The target was a bacterial cytidine deaminase: MTDFDKQALLDAASAARGSAYAPYSKFRVGAALLARDGRVFLGANVENAAYGSTICAERVALPAAVVAGARDFVALAVVGDGDGPVTPCGACRQVLFEFCPQLIVLAGGADGSSRRYLLGADLLPDGFGPIRLNEGQ

The starting binder was a nanobody, numbered sequentially along its chain: EVQLVESGGGVVQPGGSLRLSCAASGSISFIYAWYWYRQAAGIERELIATIISDGGTNYVDSVKGRFTISRDNSENTMYLQMNSLRAEDTGLYYCAALIRRGVYYRYYWGQGTLVTVSS

Backbone model:
Amino acid sequence: MTDFDKQALLDAASAARGSAYAPYSKFRVGAALLARDGRVFLGANVENAAYGSTICAERVALPAAVVAGARDFVALAVVGDGDGPVTPCGACRQVLFEFCPQLIVLAGGADGSSRRYLLGADLLPDGFGPIRLNEGQ
Amino acid sequence: EVQLVESGGGVVQPGGSLRLSCAASGSISFIYAWYWYRQAAGIERELIATIISDGGTNYVDSVKGRFTISRDNSENTMYLQMNSLRAEDTGLYYCAALIRRGVYYRYYWGQGTLVTVSS
């Protein structure tokens, strides 16, 4: 198991904003998802003229990781264009929670600020996942 | 496999200059980001400079204005120009790179080159 450098992961997420397709909001978000085996999966938001069809940076990175066979994650960095940390939206929190309730989330801003969260404890307390689904069986 | 090898370390007097290099070799399709780290004795390793694929750079405050990170894309090589060196810059300097591996990326690390700033 390799420890990760938090700032290096934030820098990777920040740079991933360059791959965003955000012509409507002009607000780019980049994501870097670190698997326990050392693989890093990048993502950036892909907007749509039908705004509800927009895909968040996290939901670009996570499915790519899952399709590549990664199921065990350590950390996610998410960086947006604005000042101050950008946290995942509720849908992204739920999608991430499915695989890693203990995920470290590093939320960053273009101003270099960042904040550390635990997904389950801080961002989606009492979240619904496979364990709770099995309890209802 | 990818290897990163640092060079250019040595002994220099305060106020002097040194240029570090990091050469990447092996199966390299795309280097997304390069990093310089340093580690003084008894202290945690510190990220000091980053250069990303679009040319953007970032530095910690303690080296801003004195150190310049750069790269040569055609040679898969990164550099750190270190000017106005101080005793506190003494340490082991590591390069690292985030390199594309198909649909994902992976961090690779060099073994370090020693920089000693002393009278």

All structures and binding effects described here were computed, not measured.

The first step, p.Val103Ile, changed a binder CDR3 valine that grazed target Phe41 and Ala68. The variant's predicted affinity was essentially maintained. Isoleucine rested against target Ala68, but this closer contact brought no evident benefit, and the starting design remained the incumbent.

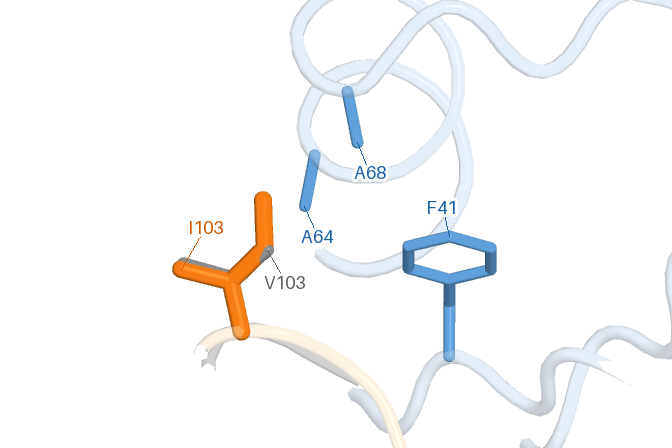
Binder p.Val103Ile beside target Phe41, Ala64 and Ala68, with the old side chain gray, the new one orange and target residues blue. Only one of the repeated predictions is pictured each time, with dashes for its possible hydrogen bonds; the text goes by what most predictions agree on, which may be fewer bonds.

In p.Ile52Met/Asn58Phe/Leu98Thr, the outgoing isoleucine lay against target Ala15, the asparagine brushed target Asp11, and the leucine met target Val40. With these substitutions, the complex was expected to be far less stable. No reliable binding geometry emerged, so the fault could not be located, and the set was discarded.

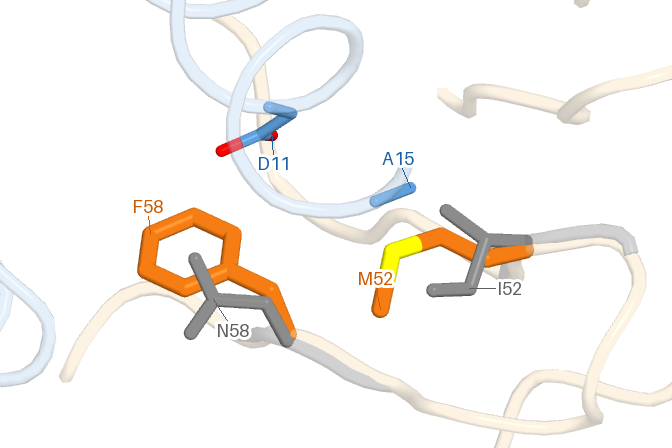
Binder p.Ile52Met/Asn58Phe, superimposed on the earlier pose, near target Asp11 and Ala15.

Next, p.Val103Tyr/Tyr104Glu/Tyr107Gln replaced the same valine and two binder tyrosines. Tyr104 lay against target Arg39 and Phe41, and Tyr107 against target Ala8 and Val40. The variant was predicted to bind worse and was dropped. Its placement was uncertain, although exchanging two contacting rings for polar side chains plausibly cost packing.

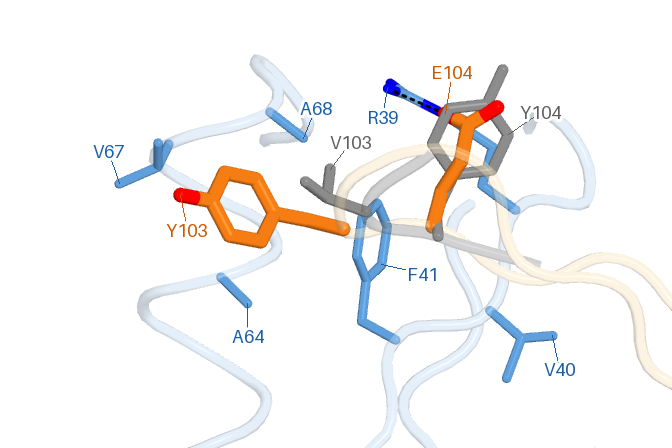
Binder p.Val103Tyr/Tyr104Glu near target Arg39, Phe41 and Ala68.

The substitution p.Tyr107Phe removed the hydroxyl from a residue that hydrogen-bonded to the backbone of target Ala8. In silico, it raised affinity, and the variant became the incumbent. The ring kept its contacts with target Ala8 and Val40 and added Leu9, while binder Tyr32 lost its hold on target Ala12. The nonpolar patch probably suited a plain ring, since burying a hydroxyl can cost more than its hydrogen bond repays.

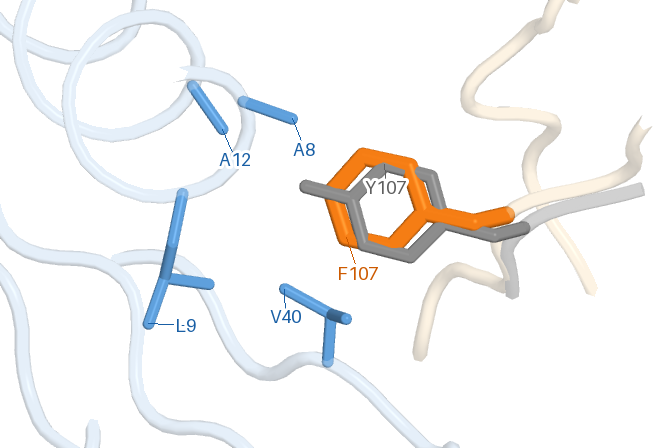
Binder p.Tyr107Phe among target Ala8, Leu9, Ala12 and Val40.

Of the binder residues replaced in p.Ala33Ser/Ser53Asp/Tyr105Gly, only Tyr105 made steady contact, covering target Leu42 and pairing backbones with target Val40. Predicted binding was impaired, and the incumbent stayed. Glycine kept the backbone hydrogen bond but lost the packing, while the new aspartate merely skimmed target Ala15. The missing ring was a likely cause, though not tested alone.

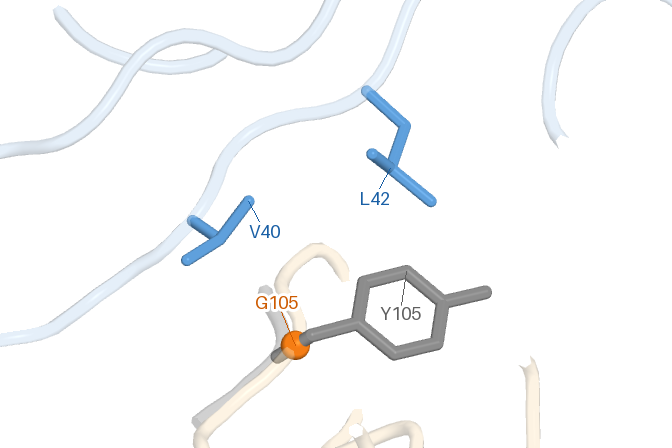
Binder p.Tyr105Gly beside target Val40 and Leu42.

The step p.Phe30Ser/Tyr32Phe/Gly56Ser involved one contacting residue, binder Tyr32, which touched target Ala15 and Leu42 and hydrogen-bonded to the target backbone at Ala15 and Ala16. With the binder so modified, computed affinity rose, and all three substitutions were retained. Phenylalanine nestled against those same target residues, and binder Arg45 gained a salt bridge to target Asp5. A nonpolar side chain may have better matched the alanines and leucine, but the accompanying substitutions could have contributed.

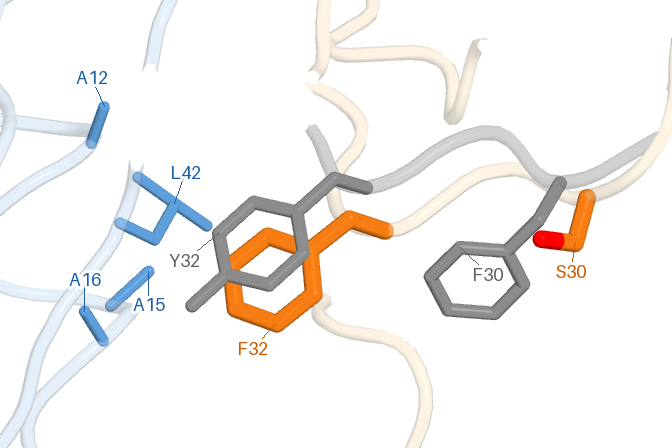
Binder p.Phe30Ser/Tyr32Phe with target Ala12, Ala15, Ala16 and Leu42.

Then p.Phe107Tyr restored the hydroxyl to a ring now surrounded by target Ala8, Leu9, Ala12 and Val40. The variant's predicted affinity decreased, so phenylalanine stayed. Tyrosine hydrogen-bonded to the target backbone at Ala8 and Leu9, but the binder shifted and its Arg45 lost the salt bridge. This supported the inference that the patch preferred nonpolar contact to hydrogen bonding.

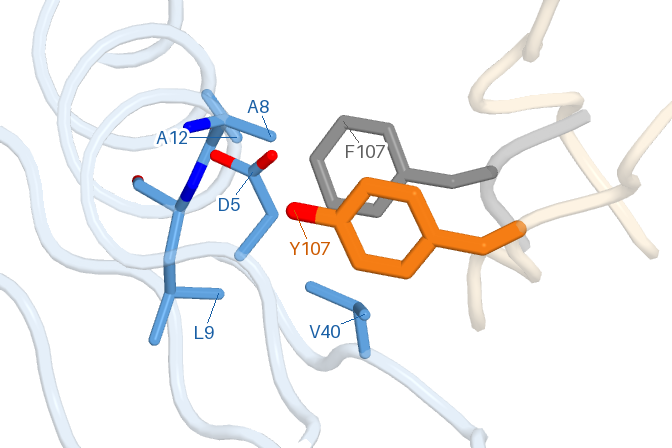
Binder p.Phe107Tyr near target Ala8, Leu9, Ala12 and Val40.

Before p.Tyr35Phe/Leu98Ile/Arg106Tyr, the tyrosine met target Asp11, the leucine touched target Ala12 and Leu42, and the arginine hydrogen-bonded to the backbone of target Asp37. Given these substitutions, the modelled complex was about as stable as before, and the incumbent stood. Phenylalanine additionally reached target Ala15, isoleucine kept only target Ala12, and the new tyrosine lay along target Gly38 and Arg39. Gains and losses may have cancelled.

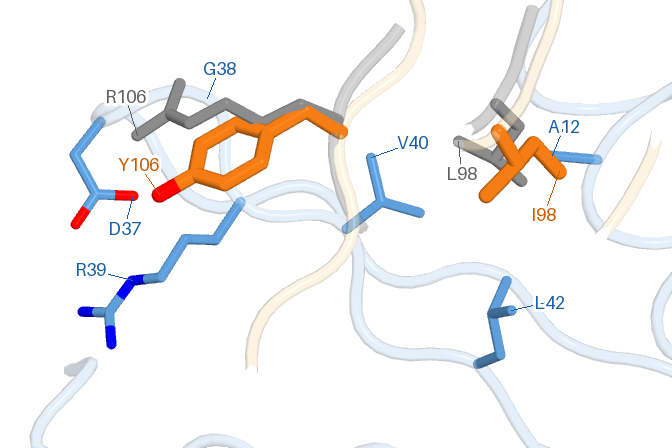
Binder p.Leu98Ile/Arg106Tyr with target Ala12, Asp37, Gly38, Arg39 and Leu42.

Within CDR1, p.Ser29Gly/Phe32Leu/Trp34Met replaced two residues without steady target contact and the ring adjoining target Ala15, Ala16 and Leu42. The variant was predicted to bind better and became the incumbent. Leucine fitted against target Ala12, Ala15 and Leu42. The binder shifted, losing its Arg45 salt bridge, while its Tyr35 and Tyr37 formed hydrogen bonds to the target's Ala8 backbone and Asp5, respectively. Smaller side chains perhaps allowed better seating, though no single substitution could be credited.

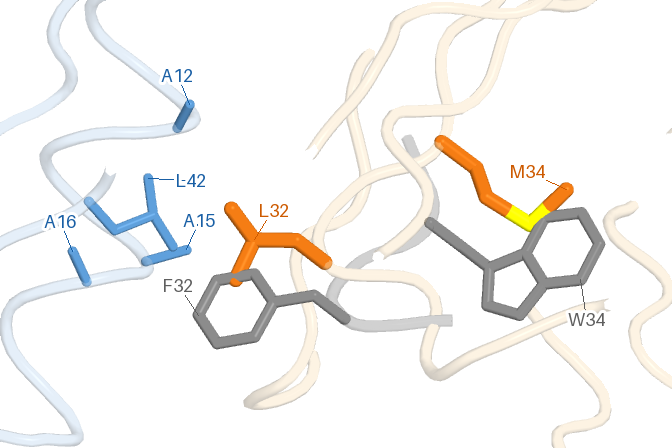
Binder p.Phe32Leu/Trp34Met with target Ala12, Ala15, Ala16 and Leu42.

In CDR2, p.Asn58Glu altered a residue in faint contact with target Asp11. In silico, it lowered affinity sharply and was rejected. Glutamate only grazed target Arg17, and binder Tyr37 lost its hydrogen bond to target Asp5. Repulsion from target Asp11 was possible, but the sparse contacts did not fully explain so large an effect.

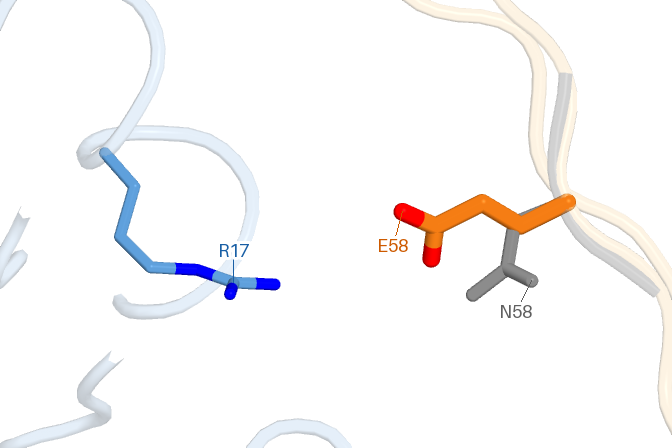
Binder p.Asn58Glu near target Arg17, with the old binder superimposed on the new pose.

The substitution p.Tyr105Leu revisited the residue that covered target Leu42 and paired with target Val40. Modelled binding was impaired, so tyrosine was kept. Leucine preserved both interactions and reached target Ala12, yet the binder moved, and its Leu32 left target Leu42 while its Thr50 lost a hydrogen bond to target Asp11. Together with the glycine variant, this suggested that tyrosine helped position the wider interface.

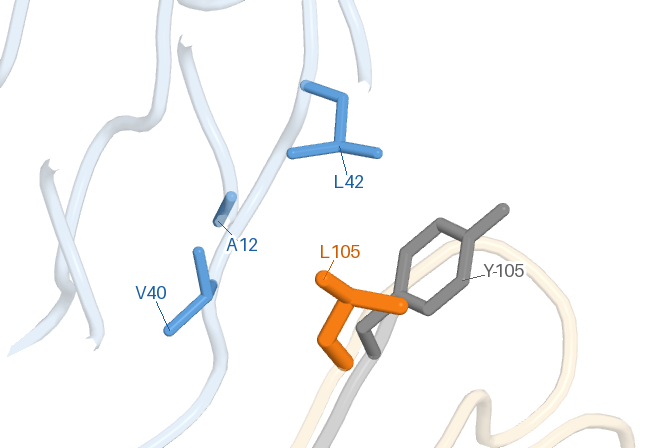
Binder p.Tyr105Leu beside target Ala12, Val40 and Leu42.

The step p.Leu32Ile/Leu98Asn/Val103Trp changed the leucine on target Ala12, Ala15 and Leu42, the leucine on target Val40, and the lightly engaged valine. Through these substitutions, expected affinity fell steeply, and none was kept. The variant could not be placed reliably. A polar amide facing target Val40 was one plausible liability.

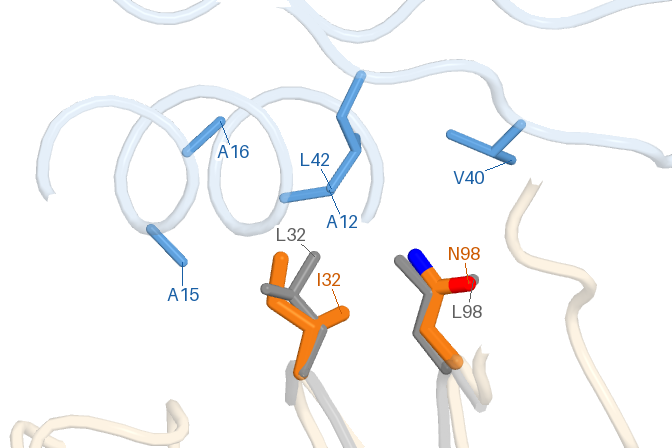
Binder p.Leu32Ile/Leu98Asn with target Ala12, Ala15, Val40 and Leu42.

Next, p.Arg106Glu reversed the charge of a residue that bonded to the backbone of target Asp37 and sat near the positive target Arg39. Predicted affinity was roughly maintained, and the incumbent stayed. Glutamate only skimmed target Gly38 and Arg39, so relief of repulsion may have offset the lost hydrogen bond.

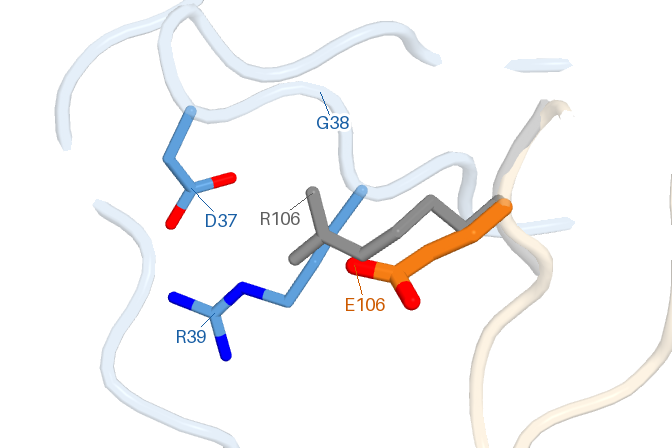
Binder p.Arg106Glu beside target Asp37, Gly38 and Arg39.

In p.Leu32Phe/Met34Trp/Arg100Gln, only the outgoing leucine had steady contacts, with target Ala12, Ala15 and Leu42. Once the binder acquired these substitutions, the complex was predicted to be less stable, and they were set aside. Phenylalanine touched target Ala15 and Leu42 but missed Ala12. This hinted that binder Leu32, Met34 or both mattered, although the glutamine clouded the comparison.

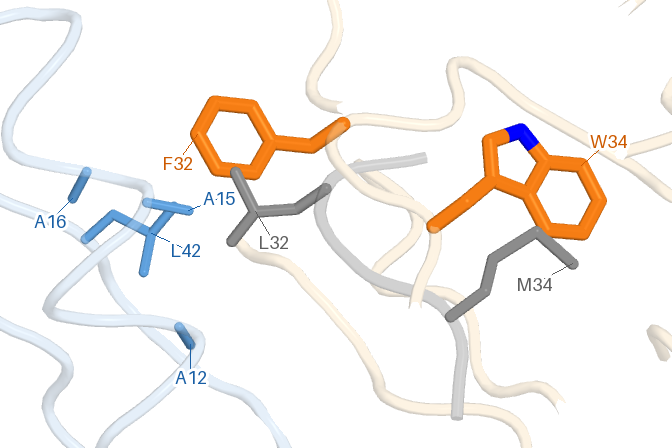
Binder p.Leu32Phe/Met34Trp with target Ala12, Ala15, Ala16 and Leu42.

The set p.Leu98Ala/Tyr104Trp/Arg106Asp replaced the leucine on target Val40, the tyrosine on target Arg39 and Phe41, and the arginine bonded to target Asp37. The variant was predicted to bind far worse and was dropped. No dependable pose emerged, as with the earlier sets that put threonine or asparagine at binder position 98, suggesting a need for hydrophobic bulk there.

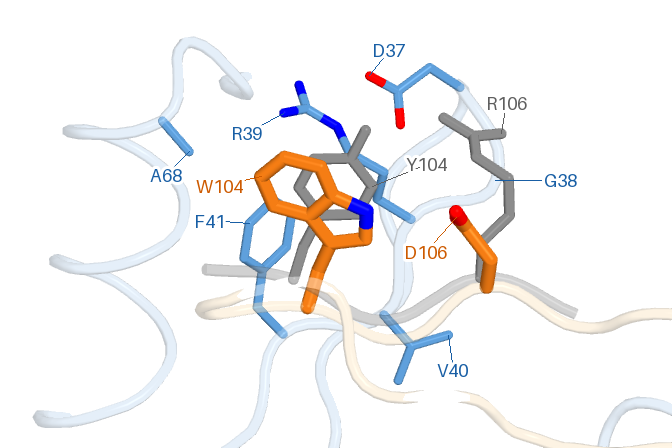
Binder p.Tyr104Trp/Arg106Asp near target Asp37, Arg39 and Phe41.

The step p.Tyr35Arg/Tyr105Phe/Arg106Gln changed residues that hydrogen-bonded to the target backbone at Ala8, Val40 and Asp37, respectively. Computed binding was severely impaired, and the incumbent stood. Arginine formed salt bridges with target Asp5 and Asp11, phenylalanine kept its predecessor's contacts, and glutamine brushed target Gly38. However, binder Thr50 lost target Asp11, and binder Leu32 lost target Leu42. The salt bridges apparently did not repay the disruption, whichever substitution caused it.

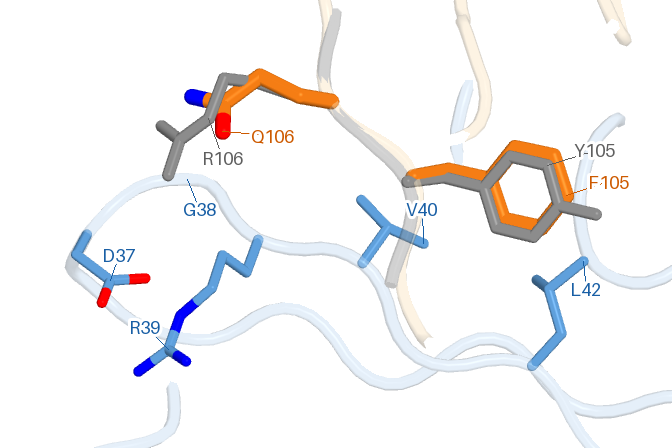
Binder p.Tyr105Phe/Arg106Gln near target Asp37, Gly38, Val40 and Leu42.

The best design, predicted to bind far better than the start, carried p.Ser29Gly/Phe30Ser/Tyr32Leu/Trp34Met/Gly56Ser/Tyr107Phe: EVQLVESGGGVVQPGGSLRLSCAASGSIGSILAMYWYRQAAGIERELIATIISDGSTNYVDSVKGRFTISRDNSENTMYLQMNSLRAEDTGLYYCAALIRRGVYYRFYWGQGTLVTVSS

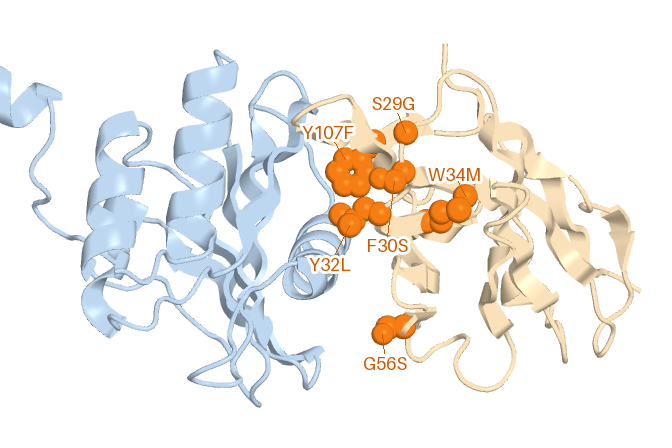
The whole final complex, with the target pale blue, the binder pale orange and side chains differing from the start as orange spheres.

Overall, the predictions favored nonpolar side chains against the target's helical Ala8, Ala12 and Ala15 and its strand residues Val40 and Leu42. Binder Phe107 had the firmest support. Leu32 and a bulky aliphatic residue at 98 were supported only by combined substitutions. Along the target strand, binder Tyr105 was preferred, and Tyr104 covered target Arg39 and Phe41.

Binder Tyr35, Tyr37 and Thr50 supplied hydrogen bonds to target Ala8, Asp5 and Asp11, with binder Leu47 and Ile52 packing nearby, while binder positions 103 and 106 tolerated some change. The predictions argued against giving the binder a hydroxyl at 107, glutamate at 58, leucine at 105 and, less certainly, small or polar residues at 98. They did not reward added hydrogen bonds or salt bridges for their own sake.